Client: An arginine on a loop of my target, a DUF4160 domain-containing protein from Cytophagales, meets two loops of my nanobody at once.

The target is: MFSSFDGIRIYIYPRDHNPPHFHVYYAEYEALIDIRTLEIIAGNLPGKQAKRVQKWAILLQDELLNEFIRLQQP

The starting nanobody is: EVQLVESGGGLVQAGGSLRLSCAASGFTIGKYAVTWYRQAPGKEREWVAAITGDGVTFYADSVKGRFTISRDNSKNTVYLQMNSLKPEDTAVYYCNVLASLEPYSAERYWGQGTQVTVSS

How do they fit together?

Consultant: All structures and effects here are predictions, so real binding may differ. Numbering runs sequentially along each chain, without an antibody scheme. Your arginine, R36, touches binder Y32 in CDR1 and S100 in CDR3, and its backbone hydrogen-bonds to that of binder A33. Nearby, binder F58 lies against the target's helical K51, Q54, K55 and I58, while binder L98 meets target Q61 and L65. Each step is compared with the reference, the best design so far.

Client: What happens with F58Y in CDR2 and S105N in CDR3?

Consultant: Predicted affinity falls sharply. No reliable pose remains to replace F58's packing along the target helix, while binder S105 has no steady contact to lose. Tyrosine's added hydroxyl may fit poorly, but the two mutations can't be separated.

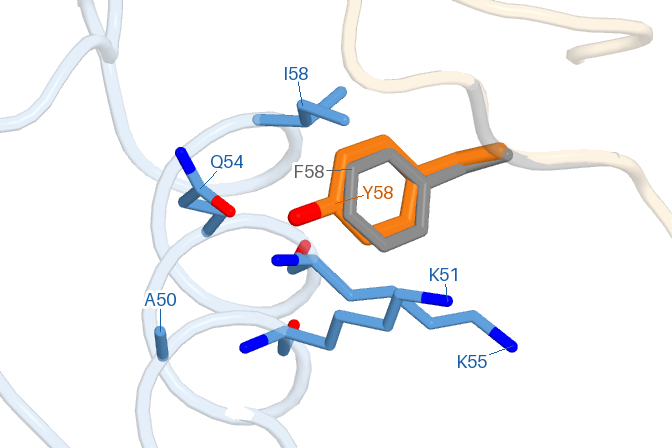
F58Y overlaid on the earlier pose, with the old side chain gray, the new one orange, and target K51, Q54, K55 and I58 blue. Only one of the repeated predictions is pictured each time, with dashes for its possible hydrogen bonds; the text follows the consensus of the predictions, so the two can differ.

Client: And Y32D in CDR1?

Consultant: Predicted affinity is about unchanged. The ring's contact with target R36 goes, and aspartate finds no steady partner. The pose shifts, adding salt bridges from binder R45 and D54 to target E63 and K55 respectively, which may compensate. The starting design remains the reference.

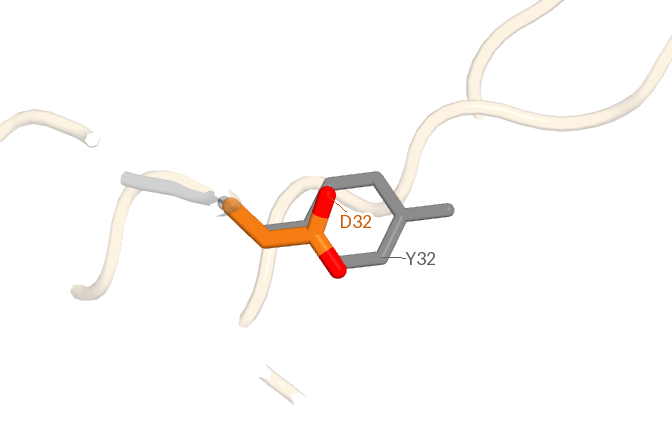
Y32D, with the old binder overlaid on the new pose.

Client: What about A33L in CDR1 with S105T in CDR3?

Consultant: This design is predicted to bind far better. Leucine keeps alanine's backbone bond to target R36 and its contacts with T37 and L38, and also reaches target I58, as framework W47 of the binder now does. Binder position 105 still lacks a steady contact, so fuller hydrophobic packing is a plausible explanation, though this step alone can't assign credit. Both mutations enter the reference.

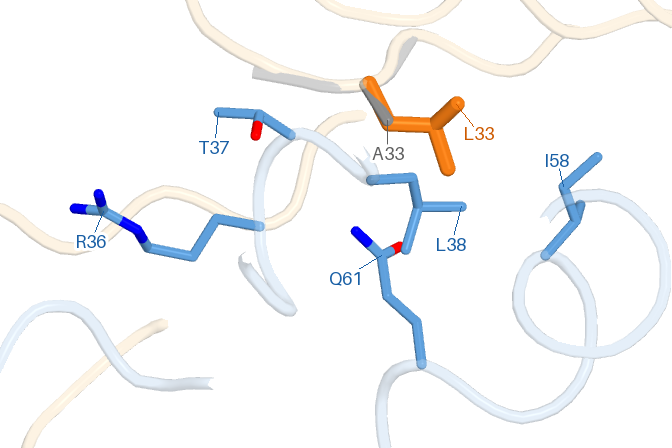
A33L with target R36, T37, L38, I58 and Q61.

Client: How does L98R in CDR3 fare?

Consultant: It is predicted to bind far worse. Leucine rests against target Q61 and L65, whereas arginine yields no dependable pose. A long, charged side chain probably suits that partly nonpolar patch poorly.

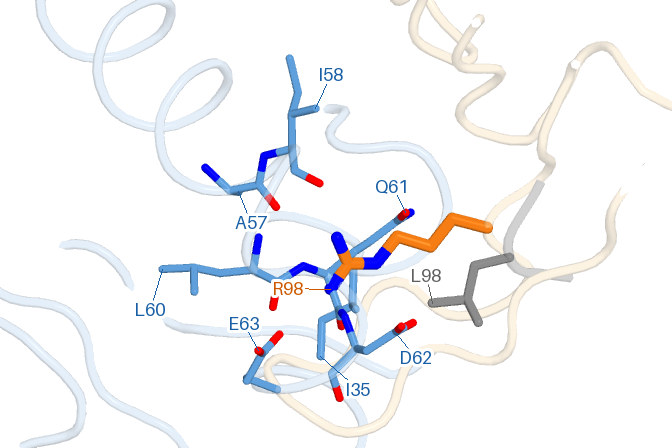
L98R overlaid on the earlier pose, near target I35, I58, Q61 and D62.

Client: And F58M in CDR2?

Consultant: Predicted affinity drops steeply. The ring's packing against target K51, Q54, K55 and I58 gives way to an uncertain placement. Methionine is hydrophobic too, so a flat, rigid shape seems to matter.

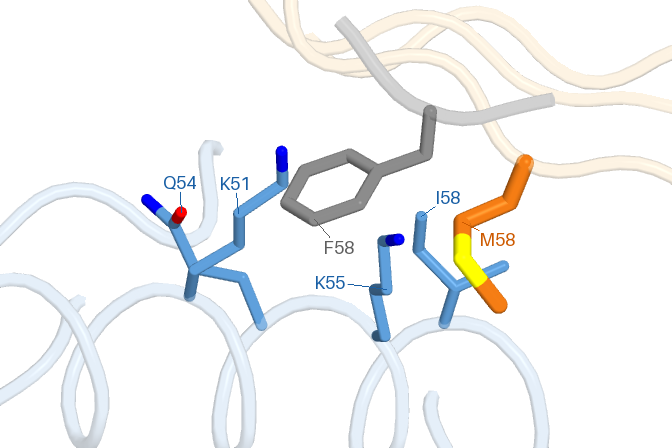
F58M with target K51, Q54, K55 and I58.

Client: What does G53S in CDR2 do?

Consultant: It brings a large fall in predicted affinity. Glycine only grazes target E39, yet with serine the binder has no convincing pose. The loop may need glycine's small size or backbone freedom.

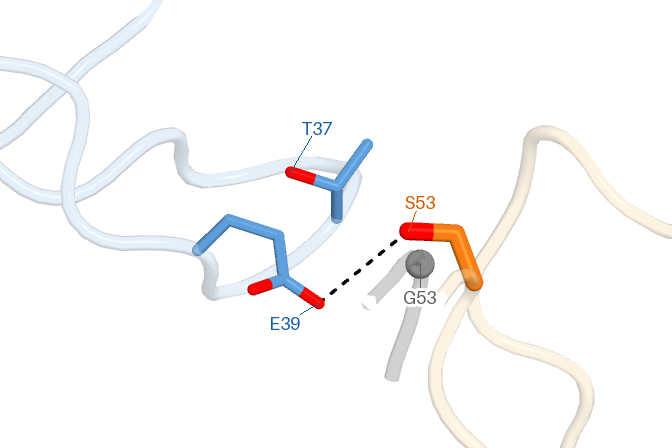
G53S with target T37 and E39.

Client: How about K31T in CDR1?

Consultant: Predicted affinity rises. In the reference, the lysine sits near target R36, positive beside positive. Neutral threonine just brushes target T37, and binder L33 gains contact with target Q61. Relief of charge repulsion is the likely benefit, and K31T carries forward.

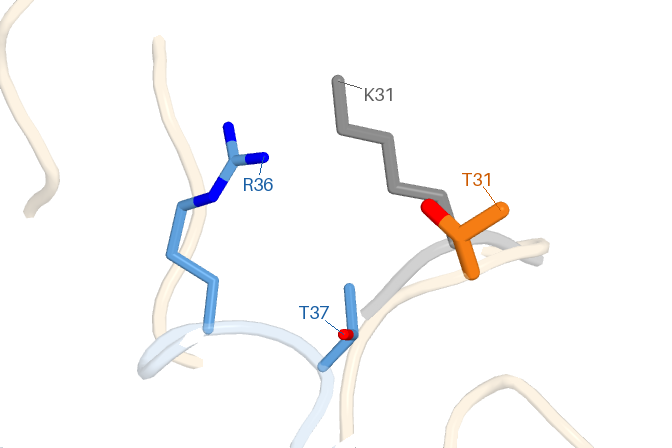
K31T with target R36 and T37.

Client: And G53N in CDR2?

Consultant: That is predicted to bind much worse. Where glycine skims target T37 and E39, asparagine hydrogen-bonds to E39, and binder W47 and Y59 pick up target K55. However, binder Y32 leaves target R36, and binder L33 loses both its backbone bond to R36 and its packing against target I58. The added side chain apparently unseats CDR1, costing more than the new contacts repay.

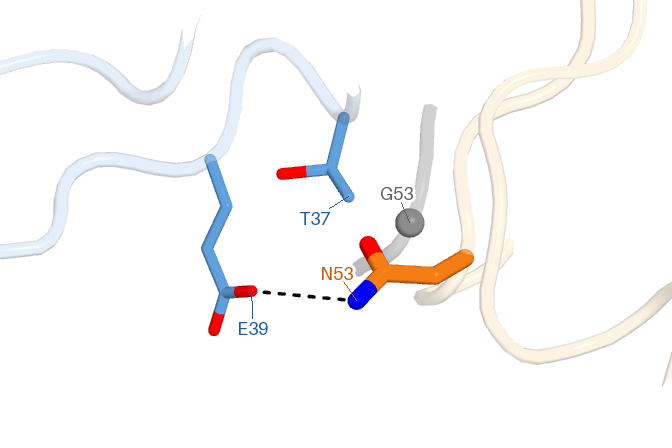
G53N with target T37 and E39.

Client: What comes of L33P in CDR1 with F58D in CDR2?

Consultant: A steep loss of predicted affinity. Both original residues touch target I58, and the variant has no trustworthy pose. Proline lacks a backbone NH for hydrogen bonding, and aspartate replaces a broad ring with a small charge. Either could be responsible.

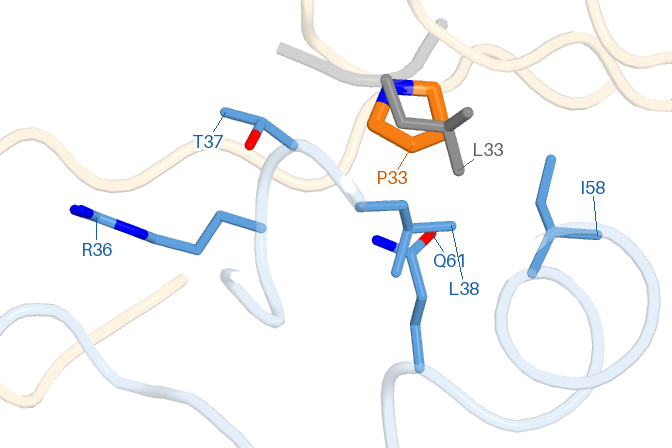
L33P with target R36, T37, L38, I58 and Q61.

Client: And F58Y together with L98V in CDR3?

Consultant: The pair is predicted to bind far worse. The binder docks differently: Y58 leaves the patch around target I58 for E67 and R70, hydrogen-bonding to E67. Binder V98 trades target Q61 and L65 for L59, L60 and a backbone hydrogen bond with W56. Altering both packing residues may leave too little to hold the original arrangement.

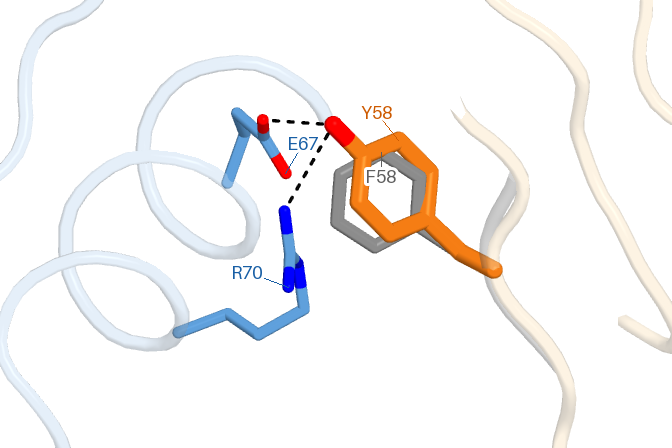
F58Y with target E67 and R70, the old binder overlaid on the new pose.

Client: What about L33A, returning to the starting residue?

Consultant: Predicted affinity falls a long way. Leucine spans from the target's R36 loop to I58 and Q61, while alanine leaves the docking unresolved in this background. Since binder T105 stays, this step isolates the leucine's value and suggests that its reach drives the earlier gain.

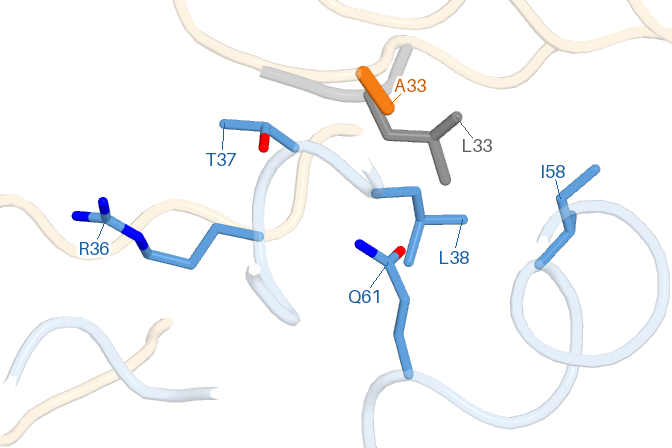
L33A overlaid on the earlier pose, with target R36, T37, L38, I58 and Q61.

Client: And L33D with D54S in CDR2?

Consultant: Modelled binding is far weaker. With no settled pose, neither leucine's packing nor binder D54's backbone bond to target E39 has a clear successor. Burying a charge beside target L38 and I58 is probably costly, though serine may contribute.

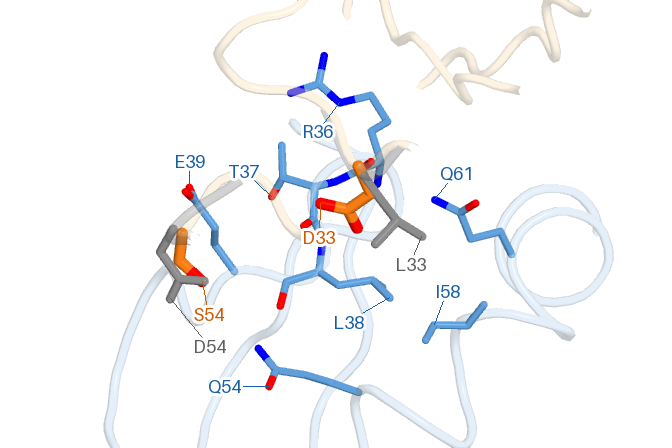
L33D and D54S overlaid on the earlier pose, near target R36, L38, E39 and I58.

Client: How do Y32V in CDR1 and G53L in CDR2 fare?

Consultant: Together they are predicted to bind much worse. Binder L53 presses against target T37 and E39, but V32 lacks tyrosine's contact with target R36. Binder L33 loses its backbone bond and its hold on target I58 and Q61, despite gains elsewhere. The resemblance to G53N suggests crowding, without clearing valine.

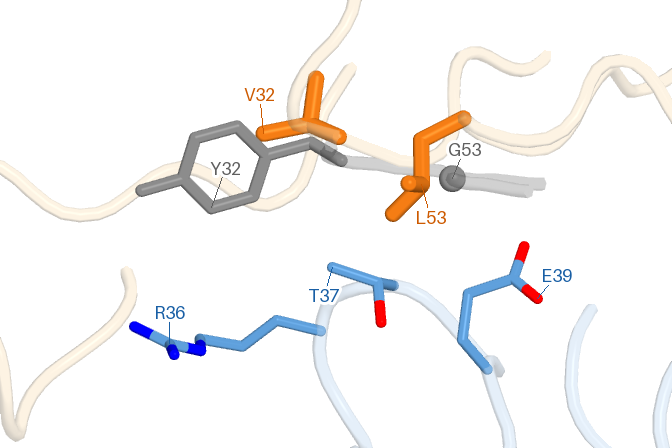
G53L and Y32V with target R36, T37 and E39.

Client: What about T52S in CDR2?

Consultant: Predicted affinity falls. Threonine lightly touches target T37, L38 and Q54, and serine keeps only the first two. Binder W47 gains target K55, but binder L33 and A106 lose target Q61 and R36 respectively. Threonine's methyl group may help position the loops.

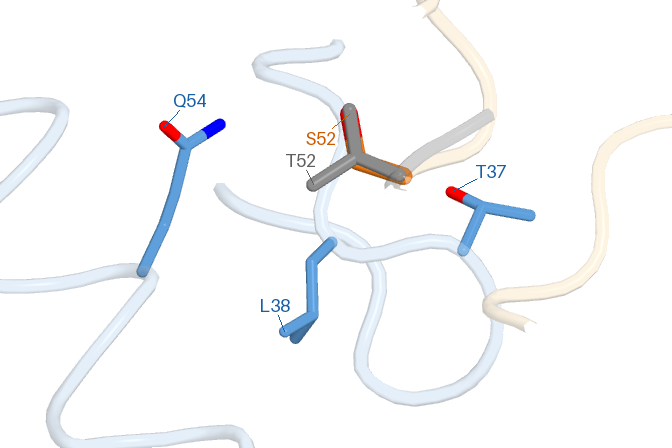
T52S with target T37, L38 and Q54.

Client: And L33P with D54N?

Consultant: Expected binding is far poorer. No credible pose replaces the contacts of binder L33 around target R36 and I58, or of binder D54 with target E39. Proline is again a suspect because it would disturb backbone pairing, but it isn't isolated here.

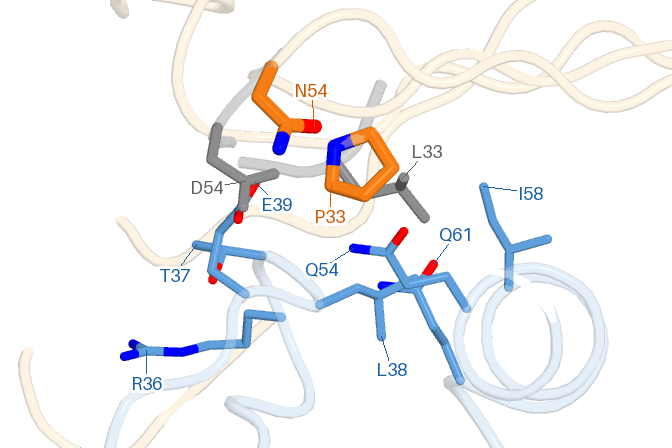
L33P and D54N near target R36, L38, E39 and I58.

Client: What does L98N in CDR3 give?

Consultant: A large drop in predicted affinity. Asparagine keeps target Q61 and hydrogen-bonds to D62, but gives up L65. Other CDR3 residues gain contacts while binder L33 loses target T37 and Q61. A polar bond seems a poor exchange for leucine's hydrophobic packing.

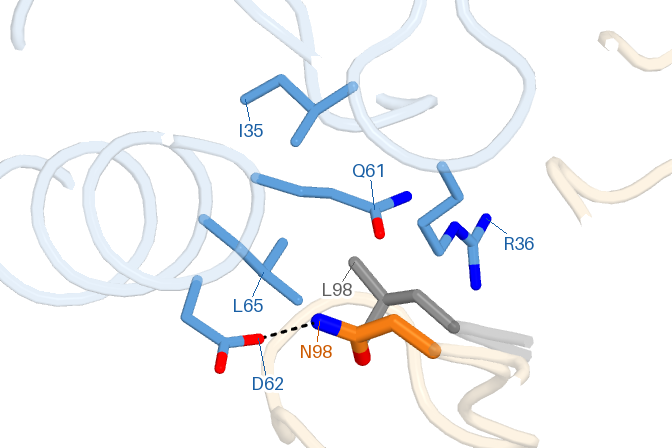
L98N with target I35, R36, Q61, D62 and L65.

Client: And D54Y in CDR2?

Consultant: It is predicted to bind better. Aspartate puts a negative charge beside target E39. Tyrosine removes that charge while keeping the packing and backbone hydrogen bond, and binder T52 and the G53 backbone now bond to E39 too. Less repulsion plausibly lets the loop close around the glutamate. D54Y joins the reference.

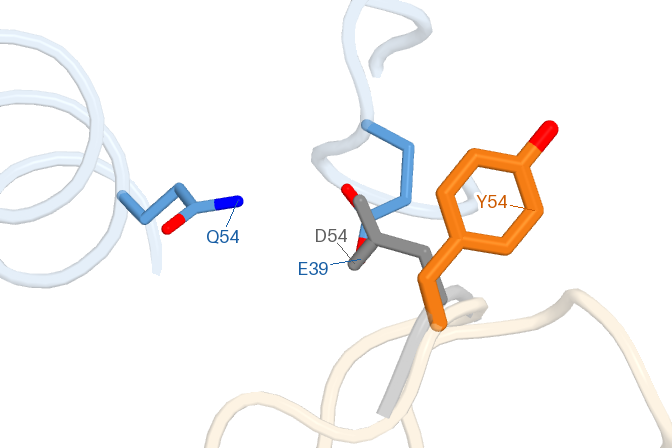
D54Y with target E39 and Q54.

Client: How about Y32Q in CDR1 with T105F in CDR3?

Consultant: Predicted affinity falls heavily. Glutamine only skims target R36 and T37, where tyrosine rests against R36, and phenylalanine loses threonine's faint contact with target I69. Binder L33 again loses its backbone bond and target I58 and Q61. That may explain the fall, but which mutation causes it is unclear.

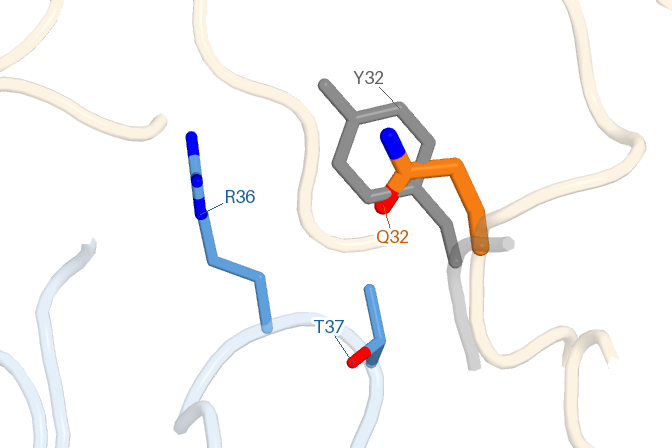
Y32Q with target R36 and T37.

Client: And L98R on the current reference?

Consultant: Again it is predicted to bind far worse. Leucine's contacts with target Q61 and L65 give way to an undetermined pose, so the intervening mutations don't appear to make a charge tolerable here.

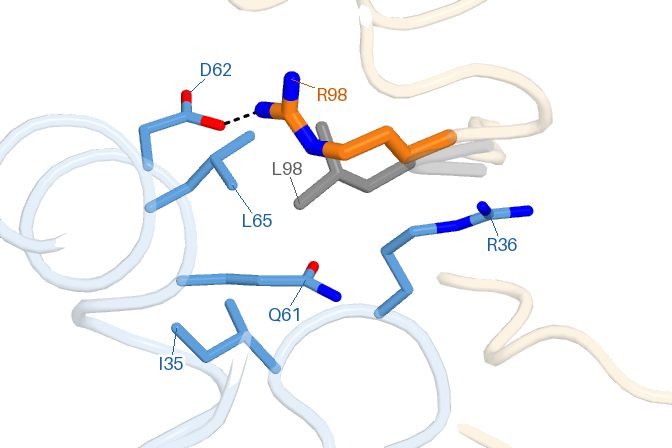
L98R with target I35, R36, Q61, D62 and L65.

Client: Which design comes out best?

Consultant: The one carrying K31T, A33L, D54Y and S105T. It has a confidently modelled interface and is predicted to bind far better than the start.

Its sequence is: EVQLVESGGGLVQAGGSLRLSCAASGFTIGTYLVTWYRQAPGKEREWVAAITGYGVTFYADSVKGRFTISRDNSKNTVYLQMNSLKPEDTAVYYCNVLASLEPYTAERYWGQGTQVTVSS

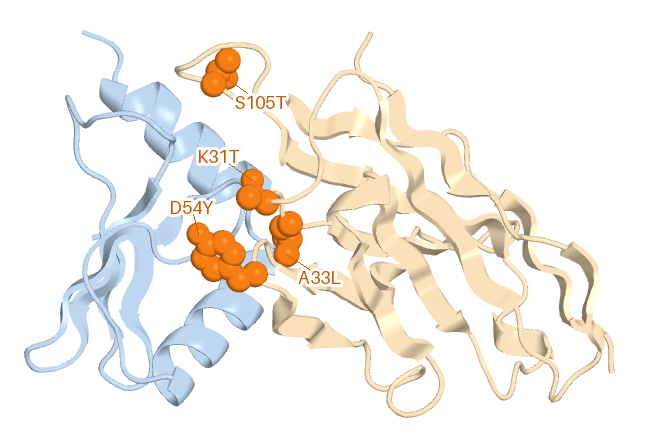
The final complex, with the target pale blue, the binder pale orange and the side chains that differ from the start as orange spheres.

Client: So what does this target want from a binder?

Consultant: The predictions favor three hydrophobic anchors on the binder. Leucine at 33 pairs its backbone with target R36 while reaching L38 and I58. Phenylalanine at 58 covers the target helix from K51 to I58, and leucine at 98 meets target Q61 and L65. Binder W47 adds packing against target I58, and binder R108 forms a salt bridge with target D62, though no step mutates either.

Around the anchors, the predictions favor neutral binder residues where like charges would meet: threonine at 31 near target R36, and tyrosine at 54 beside target E39. They also favor keeping binder T52 and G53. They disfavor any of the side chains tried at binder 53, shrinking the anchors or making them polar, and gaining a hydrogen bond at the expense of L33's backbone pairing and packing.